The target is a radical SAM protein from Bacillota.

Target sequence: MEILSIGEIWYPVITLGYGKRLGIWFQGCQKNCLNCISPEFKVKQNGKLLHIEDLEKNIPQGCIIDGLTISGGEPFDQPQGLLKLVQWFENKYNDDILIFTGYTLEELHKKNSLIIEEVLNIISVLIDGEYIEDLNSGIGLRGSSNQNIYIWKNKDKYKDVEKCSRKVQCVFLKDRLWMIGIPPK

Starting minibinder: MKYELYKDGERATFTIEGNKLTITVTTEDGTTTEEFDMDEEDWETEAYYFLKRNLPDVFRADY

Co-folded model of the target and the binder:
Amino acid sequence: MEILSIGEIWYPVITLGYGKRLGIWFQGCQKNCLNCISPEFKVKQNGKLLHIEDLEKNIPQGCIIDGLTISGGEPFDQPQGLLKLVQWFENKYNDDILIFTGYTLEELHKKNSLIIEEVLNIISVLIDGEYIEDLNSGIGLRGSSNQNIYIWKNKDKYKDVEKCSRKVQCVFLKDRLWMIGIPPK
Amino acid sequence: MKYELYKDGERATFTIEGNKLTITVTTEDGTTTEEFDMDEEDWETEAYYFLKRNLPDVFRADY
């Protein structure tokens, strides 16, 4: 039974992919990015420890879920939990799963992990690489031009992924205001 | 309802009354307040730019 360290969960996320999505931000990151976009998700010990069944409680009954967006700290630093998450979502809802990762695809392959490779075979979209603010173009789901977008499934749905307009979404959490979206210019 | 972001003497407070969001930012340079009508189409983007303009080292959107 896998336990995930999770920073935040939200539904509906409408700014990070298409449609009304379940959003899950992993807690913990082993990378030391100079200008980390989400430093509050860096320290794994600050996360909520959740099982997959606990995640479902964040989804209103009878809602349409067009996809899953995974971000946060670094999802691939919890590879077993990540695999269970993407398997669960695919089995219960659909295969429109988008992951933002600070690793490059090449770095992920170099880990020689069957678990990571299985995750990559399940998901529809990977957006890899560190966010670099000075390389932010202001359009599309590519946060900065150094990042790559890999679309393996749902290709027609994501045909305009490079040119879609950006919006931010304001969420009022118990103790703070939270803005979800790739920074516009 | 009231929310607060605080770091190193820089502070943003958020007050919601009905559909009105009021954001007050206090820095070393002073205090700036702006109101946003949450029924207007682009209010989230306007609030984002206000926060980024006044708290450029602290505030960011997450993805």
């Amino acid at each position: 039974m896998e336990i995930l360290s999770i920073g935040e969960i939200w539904y509906p996320v409408i700014t990070l992919g298409y449609g009304k999505r379940l959003g899950i931000w992993f807690q913990g990151c082993q990378k030391n990015c100079l200008n980390c976009i989400s430093p509050e998700f860096k320290v794994k010990q600050n996360g909520k420890l959740l099982h997959i069944e606990d995640l479902e409680k964040n989804i209103p009954q009878g809602c349409i879920i067009d996809g899953l967006t995974i971000s946060g700290g670094e999802p691939f630093d919890q590879p077993q939990g990540l695999l269970k998450l993407v398997q669960w979502f695919e089995n219960k809802y659909n295969d429109d799963i988008l992951i933002f990762t600070g690793y490059t695809l090449e770095e992920l392959h170099k880990k020689n992990s069957l678990i990571i490779e299985e995750v990559l075979n399940i998901i529809s979209v990977l957006i890899d690489g560190e966010y670099i603010e000075d390389l932010n173009s202001g359009i599309g789901l590519r946060g900065s031009s150094n990042q790559n977008i890999y679309i393996w499934k749902n290709k027609d749905k994501y045909k305009d992924v490079e040119k879609c307009s950006r919006k931010v979404q304001c969420v009022f959490l118990k103790d703070r205001l939270w803005m979800i979206g790739i920074p516009p210019k | 309802m009231k929310y607060e972001l605080y770091k190193d003497g820089e502070r943003a407070t958020f007050t919601i009354e009905g559909n009105k969001l009021t954001i007050t930012v206090t820095t070393e340079d002073g205090t700036t307040t702006e109101e946003f009508d949450m029924d207007e189409e682009d209010w989230e983007t306007e609030a984002y730019y206000f926060l980024k303009r006044n708290l450029p080292d602290v505030f960011r959107a997450d993805y």

No experiment stands behind the structures or binding outcomes that follow; all are computed predictions.

Mutant: Y3H, R60E, Y63F; predicted classification: affinity-enhancing. Binder Y3 lies against target F172 and K174 to R176, whereas H3 finds no lasting partner. E60 gives up the arginine's salt bridge to target E40 and hydrogen bond to I37, and settles against I37 and P183, near the like-charged E133. F63 loses the hydrogen bond to target Q147 but stays among L16, I37, F100, Y131, I182 and P183, largely nonpolar surroundings that plausibly suit a plain ring. No edit can be credited alone, and all three enter the working design.

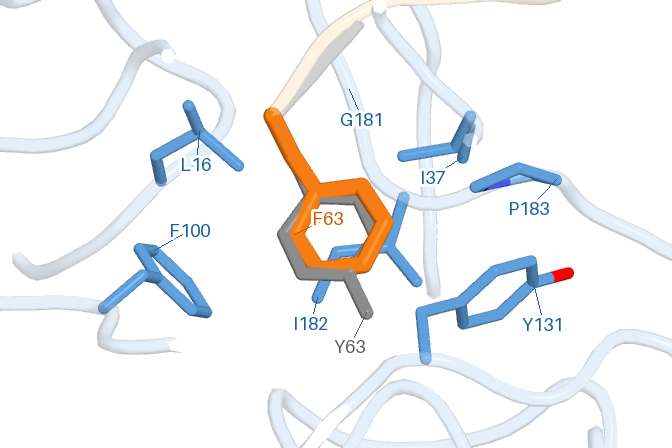
Y63F among target L16, I37, F100, Y131, I182 and P183, with the old side chain gray, the new one orange and target residues blue. These views use one predicted model apiece and draw its polar contacts as dashes; the text goes by what most predictions agree on, which may be fewer bonds.

If F14L, Y49D and F63L are introduced, binding is predicted to weaken sharply, and no reliable complex emerges. In the working design, F14 covers target F172, R176 and L177, Y49 rests on P184 and K185, and F63 fills its nonpolar site. Stripping out all three rings probably removes too much buried surface, and the edits are dropped.

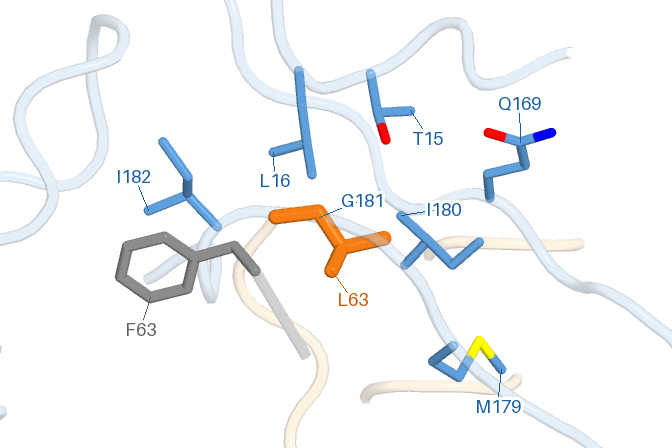
F63L laid onto the working design's pose, near target L16, I180 and I182.

In silico, the affinity of the K2S, Y48V, D62N mutant falls far below that of the working design, with no dependable binding mode. Binder K2 has no regular partner, but helix residue Y48 spans target V168, M179 and P184, a reach valine is unlikely to match. D62 hydrogen-bonds to target S38 and W178, and asparagine might alter those bonds. None of the edits is kept.

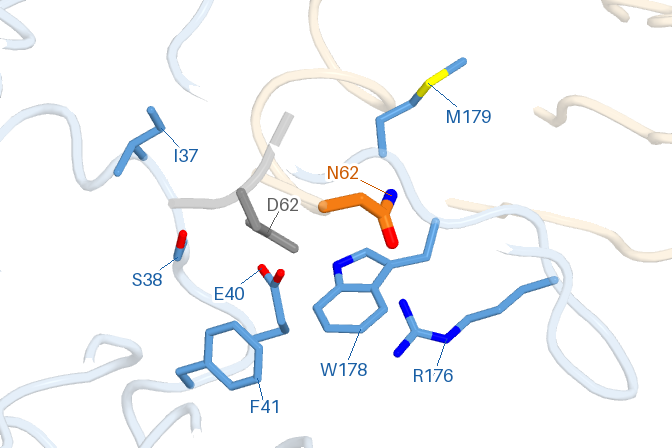
D62N overlaid on the working design's pose, near target S38, E40 and W178.

For H3Y, A47L and A61V together, the predicted consequence is a loss of binding. The restored Y3 meets target F172 and L173, L47 makes fuller contact with M179, and V61 reaches P183 as well as M179. Meanwhile, binder I16 and L21 leave target F172, and F14 leaves R176. The added bulk may gain local contact at the expense of the fit along the binder's strands, so the working design stands.

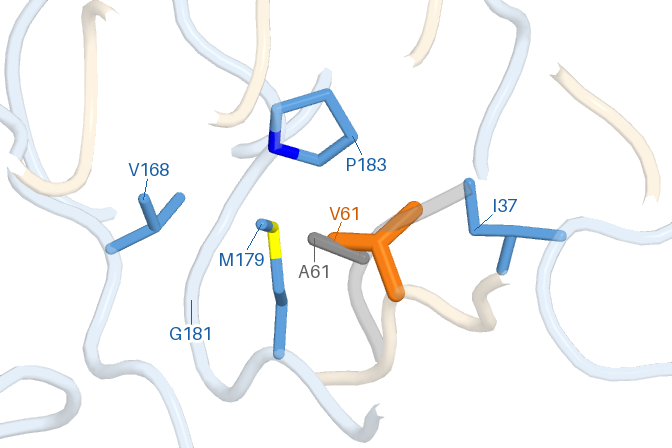
A61V beside target M179, G181 and P183.

The E4D, I23V, A61L mutant is expected to lose much of its affinity, and it cannot be placed reliably on the target. Binder E4 lies along target R176, and I23 only grazes L177; both become shorter. Leucine may crowd the spot where A61 meets target M179, though that is only an inference. The mutant is set aside.

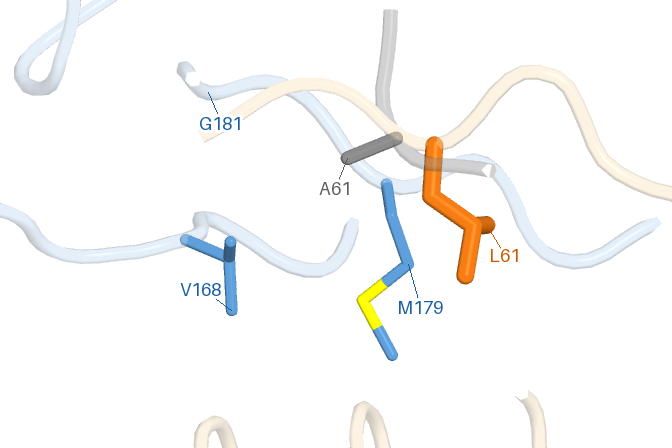
A61L laid onto the working design's pose, near target V168, M179 and G181.

Mutant: E10T, A47L, D62S; predicted classification: strongly affinity-reducing. Binder position 10 stays off the target. S62 hydrogen-bonds to target E40 and W178 and preserves the backbone pairing with M179 and G181. Where A47 skims target M179, however, L47 presses on C170. The binder shifts, and its L21 and M38 lose target F172. As both mutants carrying L47 disturb the cover on F172, leucine is a reasonable suspect. Nothing is carried forward.

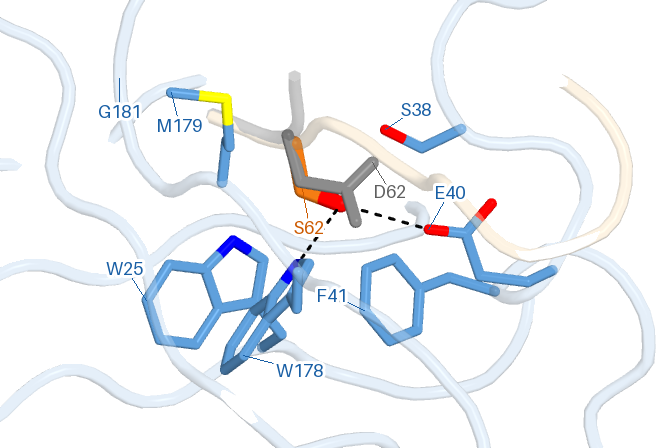
D62S with target S38, E40, W178, M179 and G181.

If the binder takes E4Q, E44A and D62Y, modelled binding becomes far weaker, with no trustworthy arrangement of the chains. Q4 removes a charge beside target R176. Alanine cannot reproduce the side-chain hydrogen bond from binder E44 to the backbone of target C170, and tyrosine may be too large for the polar niche by S38, E40 and W178. All three are discarded.

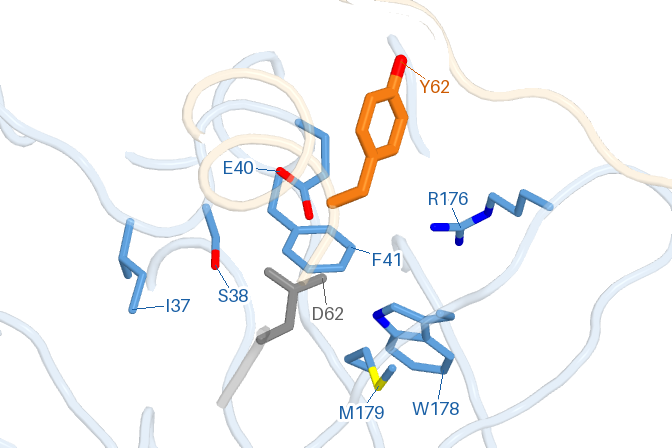
D62Y superimposed on the working design's pose, near target S38, E40, F41 and W178.

In silico, the affinity of the F14Y, L21E, E44R mutant declines steeply, and its position on the target is unresolved. Binder F14 and L21 both shelter target F172, so the edits bring a hydroxyl and a charge to a greasy patch. R44 also replaces the hydrogen-bond acceptor facing the target C170 backbone with a donor. Any of these could be costly, and none is adopted.

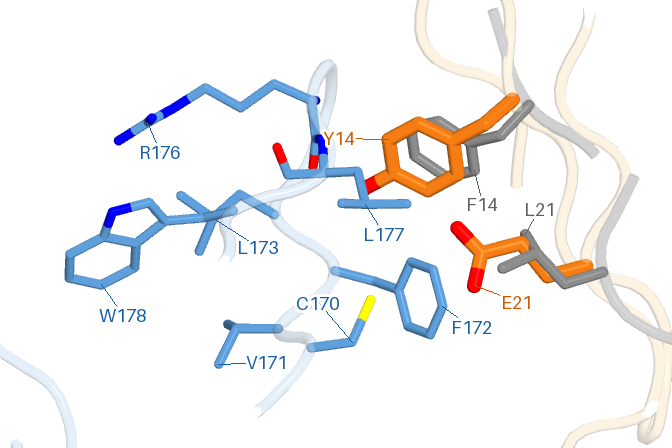
F14Y and L21E laid onto the working design's pose, near target F172, R176 and L177.

Combining Y49L, F59Y and A61S brings a large predicted loss. L49 only brushes target P184 and K185, which the tyrosine ring covers. Y59 and S61 both stay on target M179, and S61 adds a hydrogen bond to the G181 backbone, but binder F14 slips off F172 and R176. The new bond apparently cannot make up for the lost ring contacts. The working design is unchanged.

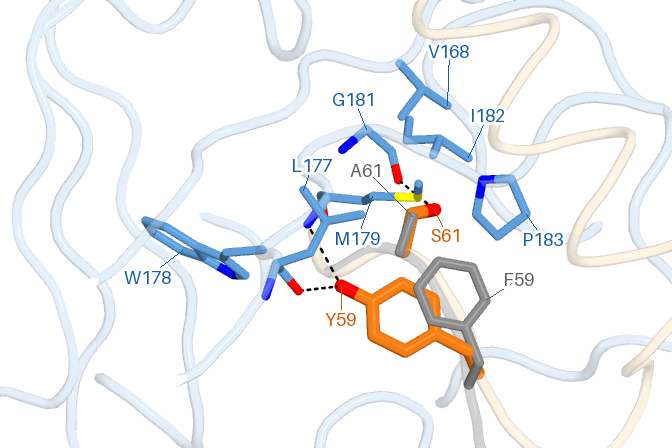
A61S and F59Y around target L177, M179 and G181.

The E60K, A61Y, D62S mutant is expected to bind far more weakly. Position 60 leaves target I37 and P183, and the lysine forms a salt bridge with E8 while approaching the positive R176. Y61 extends from target M179 to G181 and P183, and S62 lies against W25, F41 and W178. Binder M38 and W43 lose target F172, suggesting that the rearranged tail compromises the fit elsewhere. These edits are left behind.

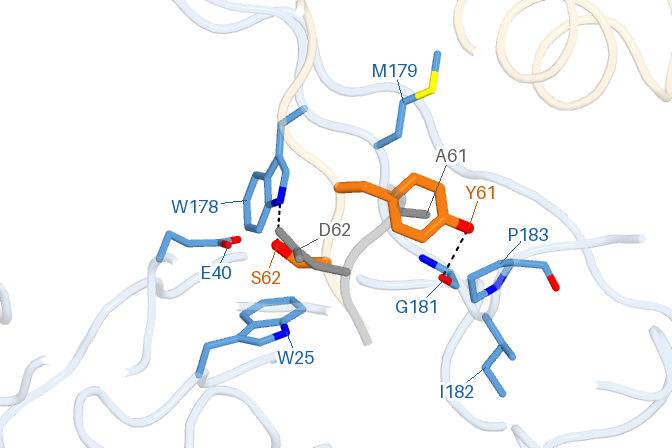
D62S and A61Y with target W25, W178, M179, G181 and P183.

Mutant: F14L, I16Y, L21M; predicted classification: strongly affinity-reducing. All three sit on the binder's strands. Y16 and M21 still touch target F172, but L14 keeps only L177, giving up the ring's contacts with F172 and R176. That hints at a need for a broad side chain at position 14, although the other edits may contribute. The original residues stay.

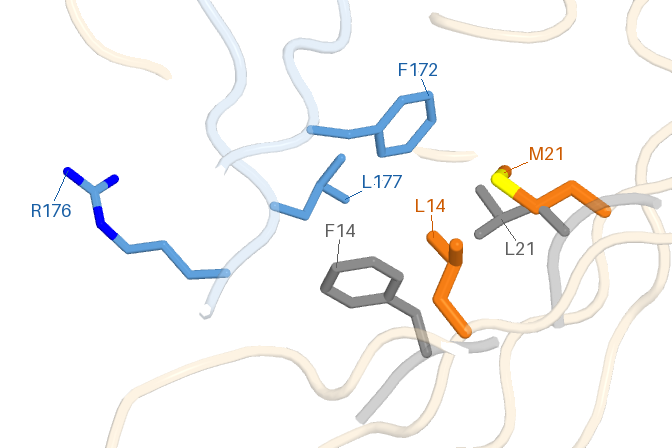
F14L and L21M facing target F172, R176 and L177.

If F14M, Y48F and F59H are introduced, predicted binding weakens greatly and no credible complex forms. Binder position 14 again loses its ring next to target F172, position 48 loses its hydroxyl near V168, M179 and P184, and position 59 becomes more polar against M179. Their separate effects cannot be told apart, and the set is rejected.

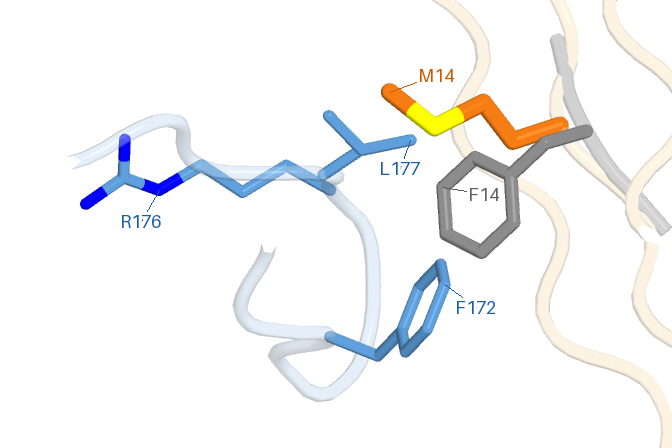
F14M overlaid on the working design's pose, beside target F172, R176 and L177.

In silico, the affinity of the I23M, E60R, D62E mutant declines relative to the working design. M23, like the isoleucine, hardly reaches target L177. R60 has only glancing contact with target I37 and M179 and does not recover its starting salt bridge. E62 keeps a negative charge near target E40 while losing the hydrogen bond to S38. Binder Y49 also leaves target P184. The longer side chains seem to loosen the fit, and they are not retained.

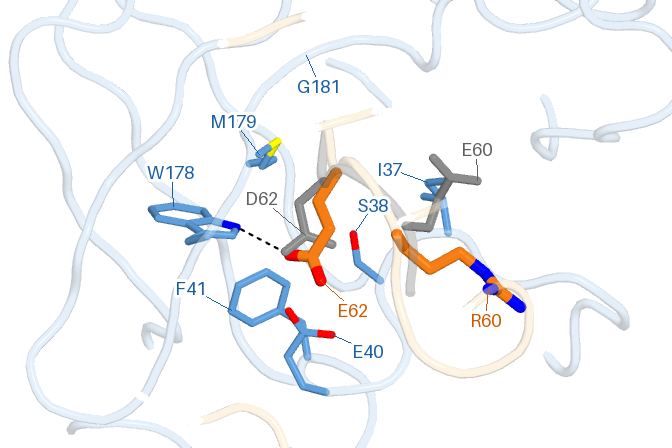
D62E and E60R near target I37, S38, E40, W178 and M179.

With M1Y, A47R and F59T, the computed result is a large loss, and the binder finds no convincing placement. Its M1 has no persistent target contact to lose. R47 puts a long, charged side chain where alanine skims target M179, and T59 removes a ring from that same methionine, either of which could spoil a nonpolar contact. The working design stays.

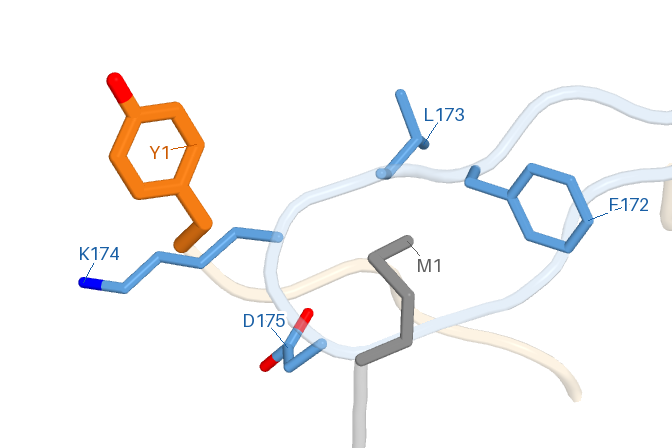
M1Y laid onto the working design's pose, near target F172, L173, K174 and D175.

The Y49F, L51M, D62S mutant is expected to gain affinity. F49 keeps a ring on target P184 and K185 despite losing the hydrogen bond to the K185 backbone, and M51, like the leucine, makes only marginal contact. S62 replaces a negative charge near target E40 with a hydrogen bond to it, while holding on to W178 and the backbone pairing. Relief of repulsion is a plausible benefit, but D62S also appears in two much poorer mutants, so it cannot guarantee a gain or take sole credit. This mutant becomes the working design.

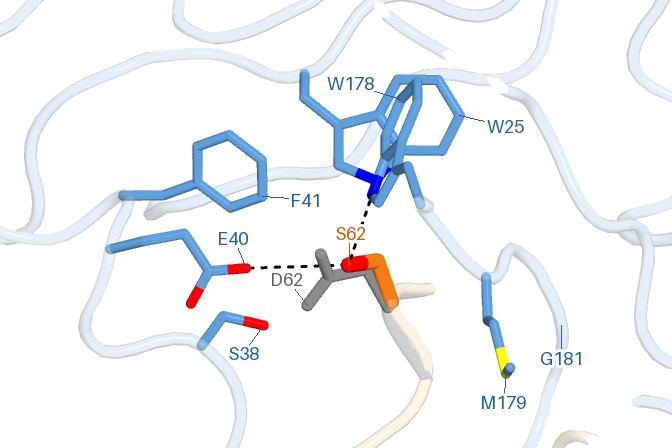
D62S beside target S38, E40, W178, M179 and G181.

Mutant: Y48N, F59L, E60R; predicted classification: strongly affinity-reducing, with no reliable complex. Binder Y48 now spans target V168, M179, P183 and P184, a nonpolar surface that small, polar asparagine probably covers poorly. L59 removes another ring from target M179, and R60 reverses the charge beside I37 and P183. The edits are dropped.

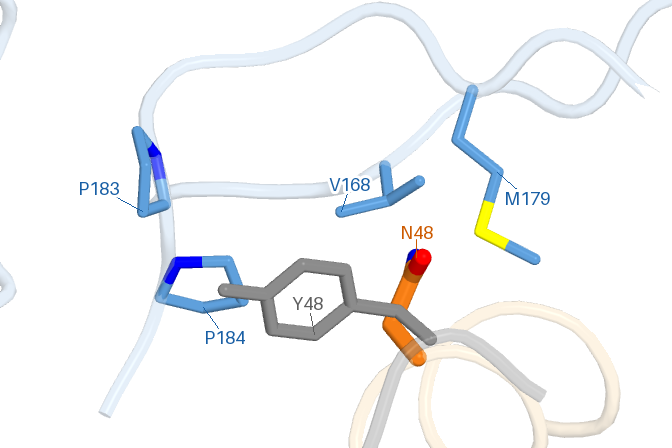
Y48N superimposed on the working design's pose, near target V168, M179, P183 and P184.

The best design overall carries Y3H, Y49F, L51M, R60E, D62S and Y63F. It is predicted to bind far better than the starting minibinder, and its interface is modelled with confidence.

Final sequence: MKHELYKDGERATFTIEGNKLTITVTTEDGTTTEEFDMDEEDWETEAYFFMKRNLPDVFEASF

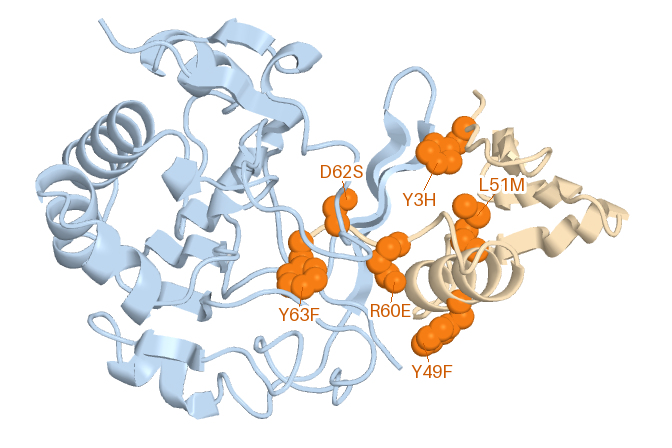
The whole final complex, with the target pale blue, the binder pale orange and side chains that differ from the start as orange spheres.

Because every mutant combines edits, what this target wants from a binder is inferred from recurring patterns. The predictions favor nonpolar cover for target F172, supplied by binder F14, I16, L21, M38 and W43. On the binder's helix, they favor E44 hydrogen-bonded to the target C170 backbone, tyrosine at 48 across V168, M179, P183 and P184, and a ring at 49 on P184 and K185. In the final model, binder K52 also forms a salt bridge with target E133.

In the binder's tail, the predictions favor F59 and a small A61 against target M179, glutamate over a basic residue at 60, and phenylalanine at 63 among target L16, I37, F100, Y131, I182 and P183. Position 62 pairs its backbone with target M179 and G181, and in the best design offers a small, neutral hydroxyl to E40 and W178. The predictions disfavor mutants that enlarge binder A47 or A61, replace F14, Y48 or F59, or remove the acceptor at 44. Above all, they argue against adding local contacts at the cost of the cover on target F172.